The starting design is a 63-residue minibinder that lays two helices and its N-terminal loop against a hemopexin from Eurotiales. All structures and binding effects described here come from computation, and none has been measured.

Target sequence: MVDAAFYQEDIQEGYFFAGRKYARVKWTPYGSEETRTWGPVPIKDYWGSLNKAGFGTVEAVLPVDGATTEFYFFHGSSVARIKFTPKAGDDSITDGPLKITEKWKCLAGKGFDTVDVTLAVPGKTNEAYFFKGTRYVRLNVVDDRIVYGPANVVDEWPGLAKAGFDSIQASIPIPKDKAKLPGETYFFKGDKYVRVQVIASKPDVLTWGPYKLDDYWKTLDWL

Starting design: RLEDPEDDEALAASVRYMLEEADRGDPDAEAYLENFLEISDDFEELREEVRERLARRGDDDDD

Predicted starting complex, target first:
């Protein structure tokens, strides 16, 4: 199964993490063409910053708004902000590691000591969804403020619920210049995936799936 | 959810785009529109337009 994924805009490729390994994939949204451009390889051999943070696995990744080379990486109860140039081997920690609830105090006591998924809110600067188990929260990650929630995924994400996704394990947004509809995002759970349109103040709409990963994501055959 | 008129416009534009794709026979667009009707609880006028356009598709299939 996919543990975490993120899209890197500078090279237009997705990073996929599972267990102690990662790979990069270039794919055509809505089509069947895809190429694994790197890996799978051990995280520890290529991410010196994650090694220094003690992150042997990656459970979520959140892009830093306005910075295409910086991302928050999540492991257990910890988060680290990491800057890297794609393919350059120059990754470094720019903040942390520290506890998720120390980085975002608005999450303290809310049941988000760990997270399963983080996803930038489409069209909303500095806002992200954090998912844990069957719940999510929408927050401003710069202001350290909950915008909405915590709430149940099945109550507020009817598109995911229709697909049988009462929880998720990873997500990767379709970049704005390639998306047919604004906010289209792939979500992963177990051996299945869906594509859903995410618009912040609206119910999500299922646009594709659920389908088995093995049927459509040949570049993820190493999971 | 917080209300935002830009979000209203984005969803309405998406639905109208998919209405055109459904007119061209795209079954994924028809599925999207059915999913929109099932989970949306707003946009009364647009929802009625979607119902009317989908009903015409069903009539054509019966022939």
């Amino acid at each position: 199964m996919v543990d975490a994924a993120f899209y890197q805009e500078d090279i237009q490729e997705g990073y996929f993490f599972a267990g102690r390994k990662y790979a990069r994939v270039k794919w055509t949204p809505y089509g069947s063409e895809e190429t694994r451009t790197w890996g799978p390889v051990p995280i520890k051999d290529y991410w010196g910053s994650l090694n220094k943070a003690g992150f042997g696995t990656v459970e979520a990744v959140l892009p830093v708004d306005g910075a295409t080379t910086e991302f928050y990486f999540f492991h257990g109860s910890s988060v680290a902000r990491i800057k890297f140039t794609p393919k350059a081997g120059d990754d470094s920690i720019t903040d942390g590691p520290l506890k998720i609830t120390e980085k975002w105090k608005c999450l303290a006591g809310k049941g988000f000591d760990t997270v399963d998924v983080t996803l930038a809110v489409p069209g909303k600067t500095n806002e992200a969804y954090f998912f844990k188990g069957t719940r999510y929260v929408r927050l401003n990650v710069v202001d350290d403020r909950i915008v909405y929630g915590p709430a149940n995924v099945v109550d507020e994400w009817p598109g995911l619920a229709k697909a049988g996704f009462d929880s998720i394990q990873a997500s990767i947004p379709i970049p704005k210049d390639k998306a047919k509809l604004p906010g289209e995002t792939y979500f992963f759970k177990g051996d299945k995936y869906v594509r859903v349109q995410v618009i912040a103040s609206k119910p999500d709409v299922l646009t594709w799936g659920p389908y088995k990963l093995d049927d459509y994501w040949k570049t993820l055959d190493w999971l | 959810r917080l209300e935002d008129p830009e979000d209203d416009e984005a969803l309405a534009a998406s639905v109208r785009y998919m209405l055109e794709e459904a007119d061209r026979g795209d079954p994924d667009a028809e599925a999207y529109l059915e999913n929109f009707l099932e989970i949306s609880d707003d946009f009364e006028e647009l929802r009625e337009e979607v119902r009317e356009r989908l009903a015409r598709r069903g009539d054509d299939d019966d022939d």

The binder's N-terminal loop and first helix follow the target loop from Ile199 to Lys202, with acidic side chains reaching the target's Lys124 and Lys202. The second helix crosses the target strand from Val205 to Trp208 and extends toward the target's Lys162. Each variant is compared with the parent sequence, the best design up to that point. Mutated residues always belong to the binder, and the partners they touch belong to the target.

The first variant carries D7V. In the first helix, Asp7 forms a salt bridge with Lys124, rests against Ile199 and Ser201, and hydrogen-bonds to Ser201. The mutation is predicted to be very harmful, and the variant cannot be placed reliably on the target. Valine has neither a charge nor a hydrogen-bonding side chain, so the loss of these polar links is the likely cause.

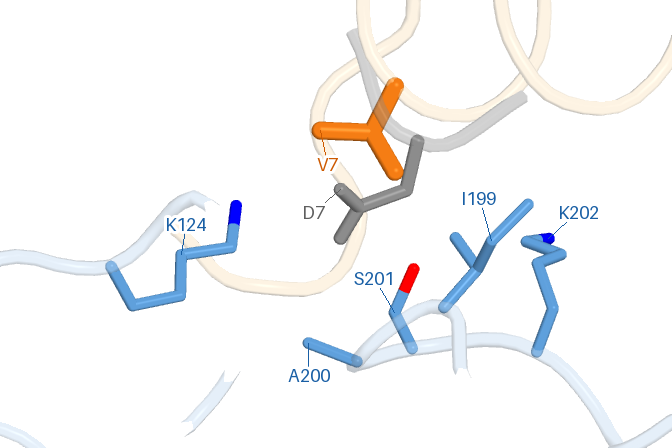
D7V laid onto the parent's pose near Lys124 and Ser201, with the old side chain gray, the new one orange and target residues blue. In every panel, a dashed line is a polar contact in that particular model; the text follows the consensus of the predictions, so the two can differ.

E3S alters the N-terminal loop, where Glu3 makes a salt bridge with Lys202. The modelled interaction gets stronger, and E3S enters the parent sequence. Ser3 only grazes Ser201, so the contacts do not explain the gain, but this particular salt bridge appears dispensable.

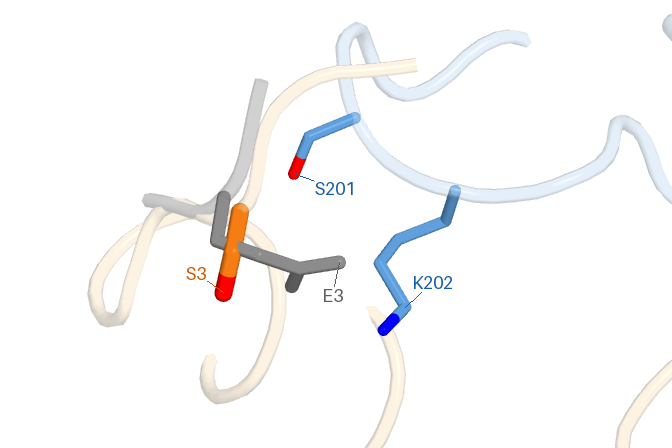
E3S beside the target's Ser201 and Lys202.

The next variant combines S3R with Y32S. Ser3 has just that light contact, while Tyr32, in the second helix, lies against Leu181, Val205 and Thr207 and hydrogen-bonds to Gln197. The pair is predicted to destabilize the complex severely, leaving no dependable binding mode. Serine is too small to cover the ring's surface, a plausible cause, though an arginine near the target's lysines could also contribute.

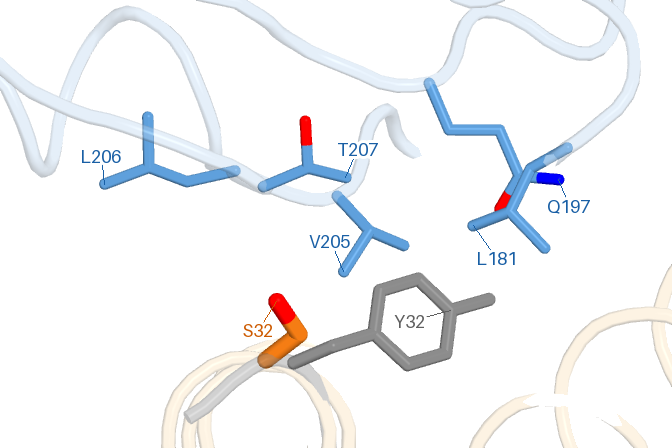
Y32S on the parent's pose, with the target's Leu181, Gln197, Val205 and Thr207.

A10E and S40V come together. Ala10 in the first helix brushes Ile199, and Ser40, in the loop after the second helix, has no lasting partner. This variant outperforms the parent sequence in silico, and both mutations are kept. Glu10 now lies along Pro182 and Ile199, and Val40 meets Pro203, although the binder's Ile39 leaves Pro203 and its Asp42 loses a salt bridge with Lys202. Added nonpolar contact probably helps, but the two contributions cannot be separated.

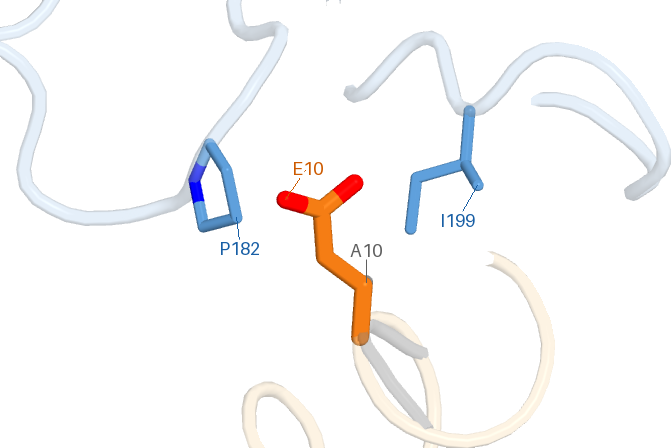
A10E with the target's Pro182 and Ile199.

R1K changes the first residue. In the current parent, Arg1 makes a salt bridge with Glu156, forms hydrogen bonds involving backbone atoms with Tyr148 and Glu156, and touches Ser201, Lys202 and Pro203. The swap is predicted to be harmless but brings no gain, so arginine stays. Lys1 holds no persistent contact. A chain end is often mobile, which may be why so busy a residue counts for so little.

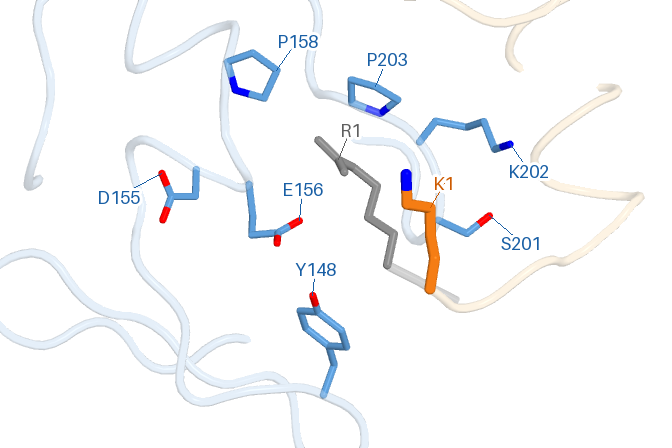
R1K near the target's Tyr148, Glu156 and Ser201 to Pro203.

Another variant brings L2W, D4N and S14Y. Leu2 hydrogen-bonds through its backbone to Ser201, Asp4 pairs with Lys124, and Ser14 in the first helix hydrogen-bonds to Gln197. Together they are predicted to impair binding greatly, and no trustworthy complex emerges. Asparagine gives up a salt bridge, and either aromatic ring might crowd the interface, but the blame cannot be assigned.

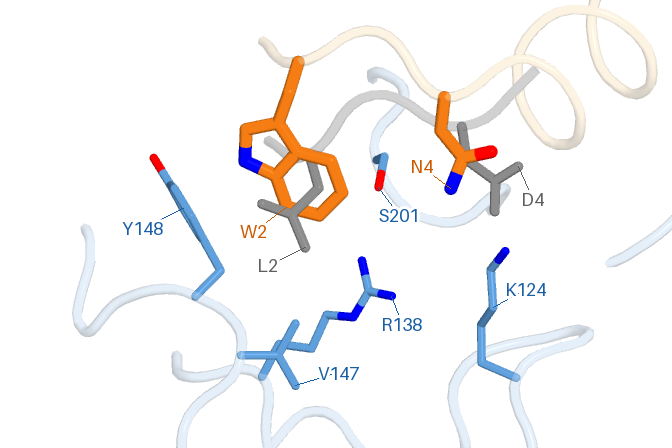
L2W and D4N with the target's Lys124, Arg138, Tyr148 and Ser201.

L2G, I39Q and D41K follow. Leu2 has its backbone bond to Ser201, Ile39 at the end of the second helix leans on Pro158, and the loop residue Asp41 has no regular partner. The set is predicted to be helpful, and all three join the parent sequence. Gln39 touches Pro158 and Gly159 and hydrogen-bonds to the Leu206 backbone, while Gly2 only skims Tyr148 and Ser201, and Lys41 stays unengaged. Elsewhere, the binder's Arg1 gains a backbone hydrogen bond to Arg138, and its Asp42 recovers Lys202. Glutamine's ability to reach an exposed backbone is an attractive explanation, though it is not tested alone.

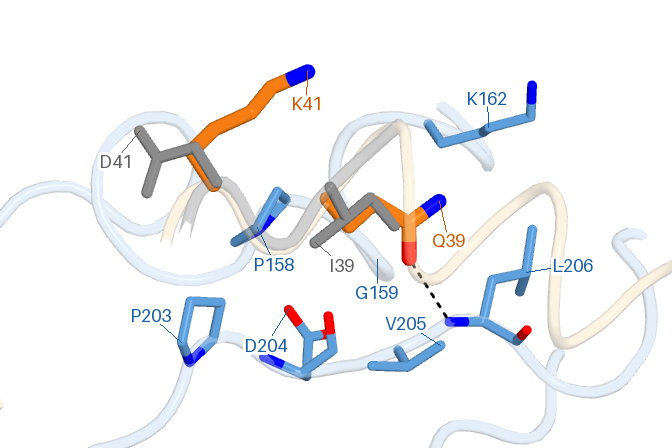
I39Q and D41K near the target's Pro158, Gly159 and Leu206.

The next mutations are S14N, D28I and Q39T. Ser14 bonds to Gln197, Asp28 in the second helix now only grazes Trp208, and Gln39 links Pro158, Gly159 and Leu206. The modelled interaction gets much weaker, and its geometry becomes uncertain. Threonine may be too short to reach the Leu206 backbone, and asparagine may fit poorly beside Gln197. Any of the three could be responsible.

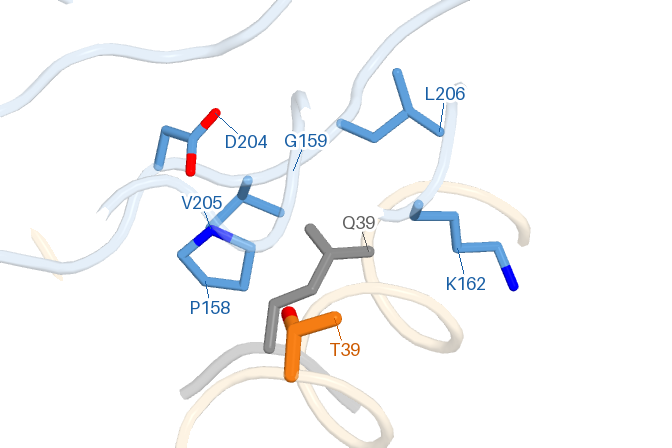
Q39T on the parent's pose, with the target's Pro158, Gly159 and Leu206.

D4R is paired with F36V. Asp4 has its salt bridge with Lys124, and Phe36 in the second helix makes faint contact with Val205. The variant underperforms in silico and is set aside. Arg4 hardly meets Lys124, which pairs with the binder's Glu6 instead. Val36 settles against Val205, but the binder's Leu11, Glu38 and Gln39 lose packing against Lys202, Lys162 and Gly159, respectively. Repulsion between like charges may contribute, as may a shift in the helices once the phenylalanine is gone.

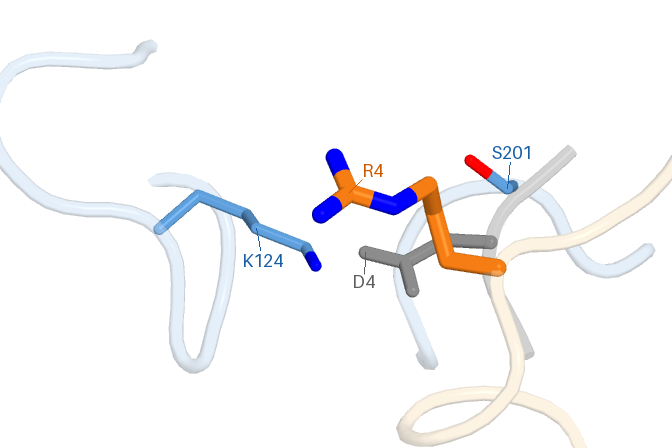
D4R beside the target's Lys124 and Ser201.

L11K and Y32F affect both helices. Leu11 sits against Ile199 and Lys202, and Tyr32 covers Leu181, Val205 and Thr207 while bonding to Gln197. The combination is predicted to be strongly harmful, with no credible placement on the target. Lysine brings a positive charge to a greasy contact beside another lysine, and phenylalanine lacks the hydroxyl for Gln197. Either could suffice, so the hydroxyl's importance remains unproven.

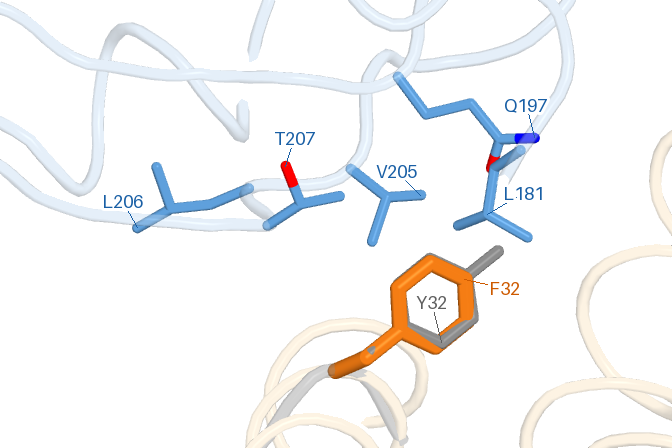
Y32F on the parent's pose, with the target's Leu181, Gln197, Val205 and Thr207.

E10I alone replaces the glutamate that lies along Pro182 and Ile199. Predicted binding is essentially unchanged, and Glu10 remains. Isoleucine touches the same residues, suggesting that this site uses the side chain's carbon atoms more than its charge.

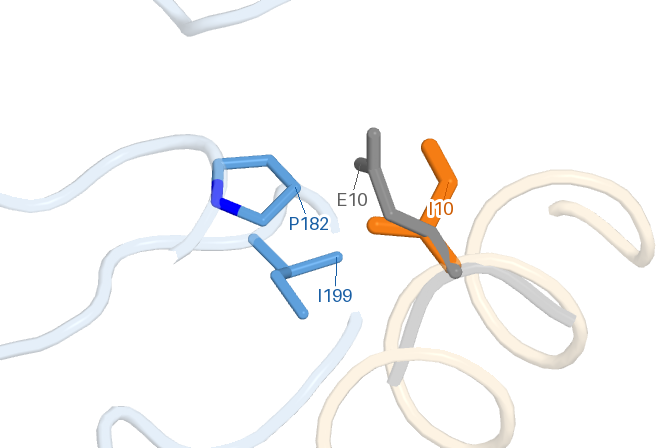
E10I against the target's Pro182 and Ile199.

R57A lies in the third helix, where Arg57 has no sustained contact with the target. The mutation is predicted to be harmless and is not adopted. Ala57 finds no partner either, as expected away from the interface.

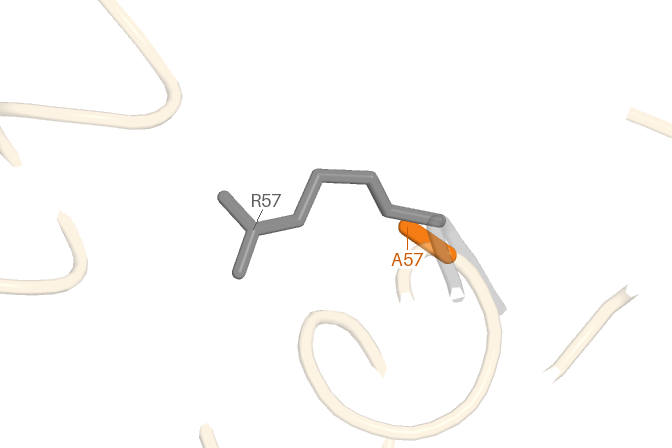
R57A, with no target residue close enough to be drawn.

L11M revisits the leucine that rests on Ile199 and Lys202. The variant performs about as well as the parent sequence in silico, and Leu11 is retained. Methionine keeps the same partners, so a flexible nonpolar side chain of similar size seems to serve equally well.

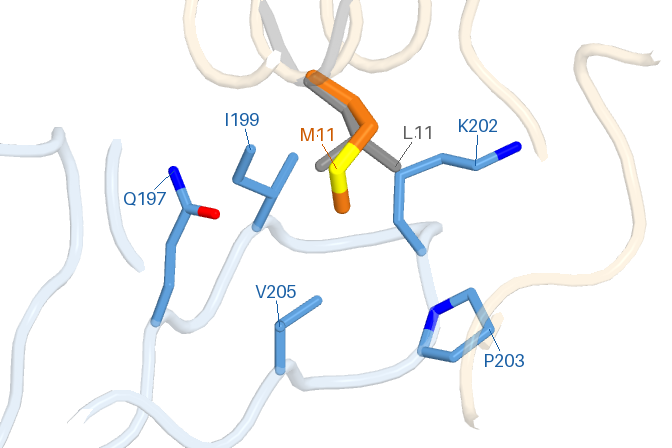
L11M among the target's Gln197, Ile199, Lys202 and Val205.

G2Q and F43M both fall in loops. Gly2 skims Tyr148 and Ser201, and Phe43 lies against Lys202. The modelled interaction holds level, and the parent sequence stands. Gln2 restores a backbone hydrogen bond to Ser201, while Met43 only brushes Lys202 and the binder's Arg1 loses its bond to Arg138. These changes may cancel, or each may matter little.

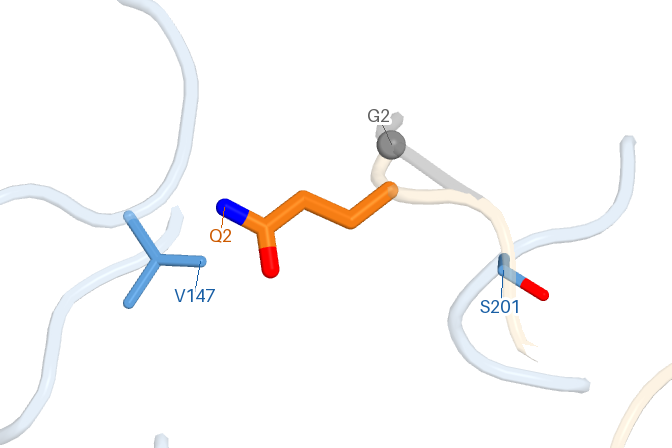
G2Q near the target's Val147 and Ser201.

D28T changes the aspartate that grazes Trp208. It is predicted to be neutral and is not carried forward. Thr28 makes equally light contact, consistent with a position at the rim of the interface.

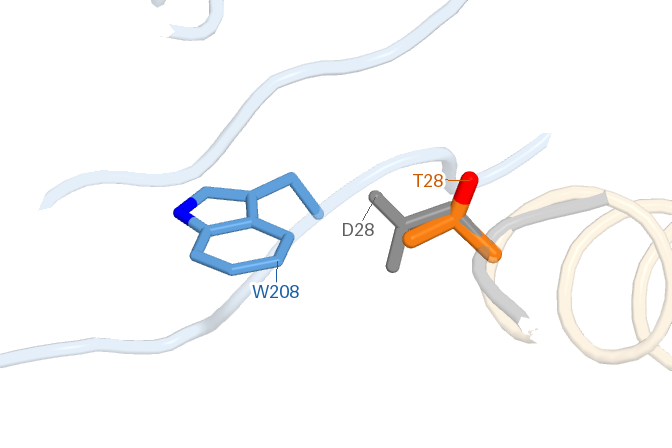
D28T beside the target's Trp208.

D7P returns to Asp7, which here pairs with Lys124, touches Ile199 and Ala200, and hydrogen-bonds to Ser201. The mutation is predicted to destabilize the complex greatly. Pro7 keeps only Ala200, while the binder's Arg1 loses its bond to Arg138 and its Gln39 leaves Gly159. Proline may disturb the helix, but the similar result with valine points to the missing carboxylate.

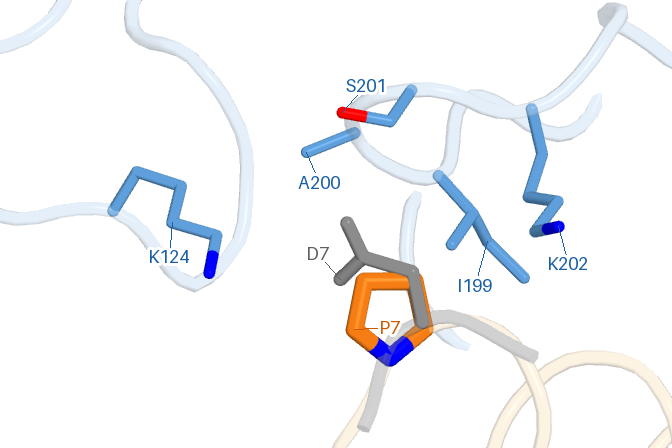
D7P with the target's Lys124 and Ile199 to Lys202.

R1V, D7E and E10T are made together. Arg1 has its network around Glu156 and Arg138, Asp7 links Lys124 and Ser201, and Glu10 covers Pro182 and Ile199. The set is predicted to impair binding and is not kept. Val1 has no stable partner, whereas Thr10 preserves the contacts of Glu10. Glu7 keeps the salt bridge and touches Ile199, Ala200 and Lys202, but lacks the bond to Ser201. The binder's Asp28 moves against Trp208, and its Asp42 lets go of Lys202. The retained charge may explain why the loss is milder than with valine or proline at position 7, though the other mutations cloud the comparison.

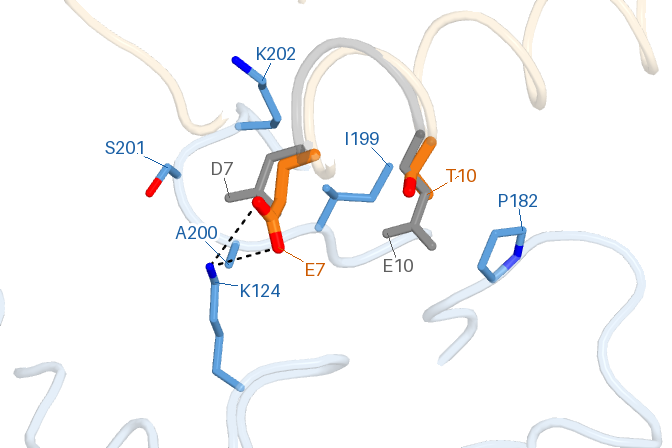
D7E and E10T near the target's Lys124, Pro182, Ile199 and Ser201.

The best design overall carries L2G, E3S, A10E, I39Q, S40V and D41K. It far outperforms the starting design in silico, and its interface is modelled with confidence.

Final design: RGSDPEDDEELAASVRYMLEEADRGDPDAEAYLENFLEQVKDFEELREEVRERLARRGDDDDD

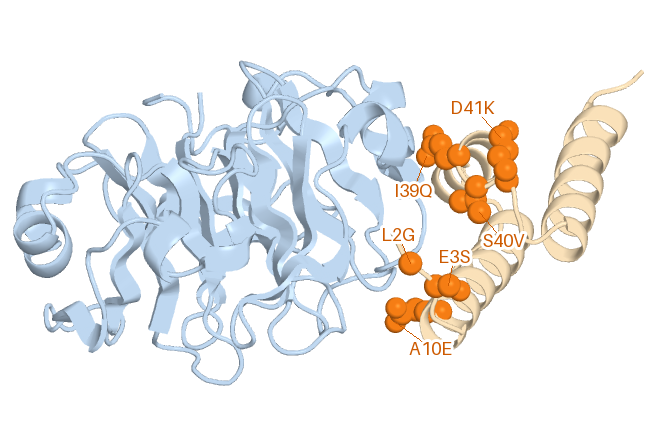
The final complex, with the target pale blue, the binder pale orange and side chains that differ from the start as orange spheres.

For this target, the predictions most clearly favor aspartate at binder position 7, where a short acidic side chain reaches both Lys124 and Ser201. They also favor a nonpolar leucine or methionine at 11 against Ile199, and enough side chain at 10 to cover Pro182 and Ile199, whether charged or not. Support is less direct, coming from combined mutations, for an acid at 4 facing Lys124, a small serine at 14 and tyrosine at 32 bonding to Gln197, glutamine at 39 reaching the Leu206 backbone, and valine at 40 on Pro203. The binder's Asp8, Glu38 and Asp42 pair with target lysines, and its Tyr17 and Met18 cover Leu181, but none of these is tested.

Binder positions 1, 28 and 57 tolerate the single substitutions tried, and serine is preferred to glutamate at 3. The predictions argue against losing the carboxylate at 7 and, more tentatively, against positive charge at 4 or 11, larger side chains at 14, and replacing Tyr32.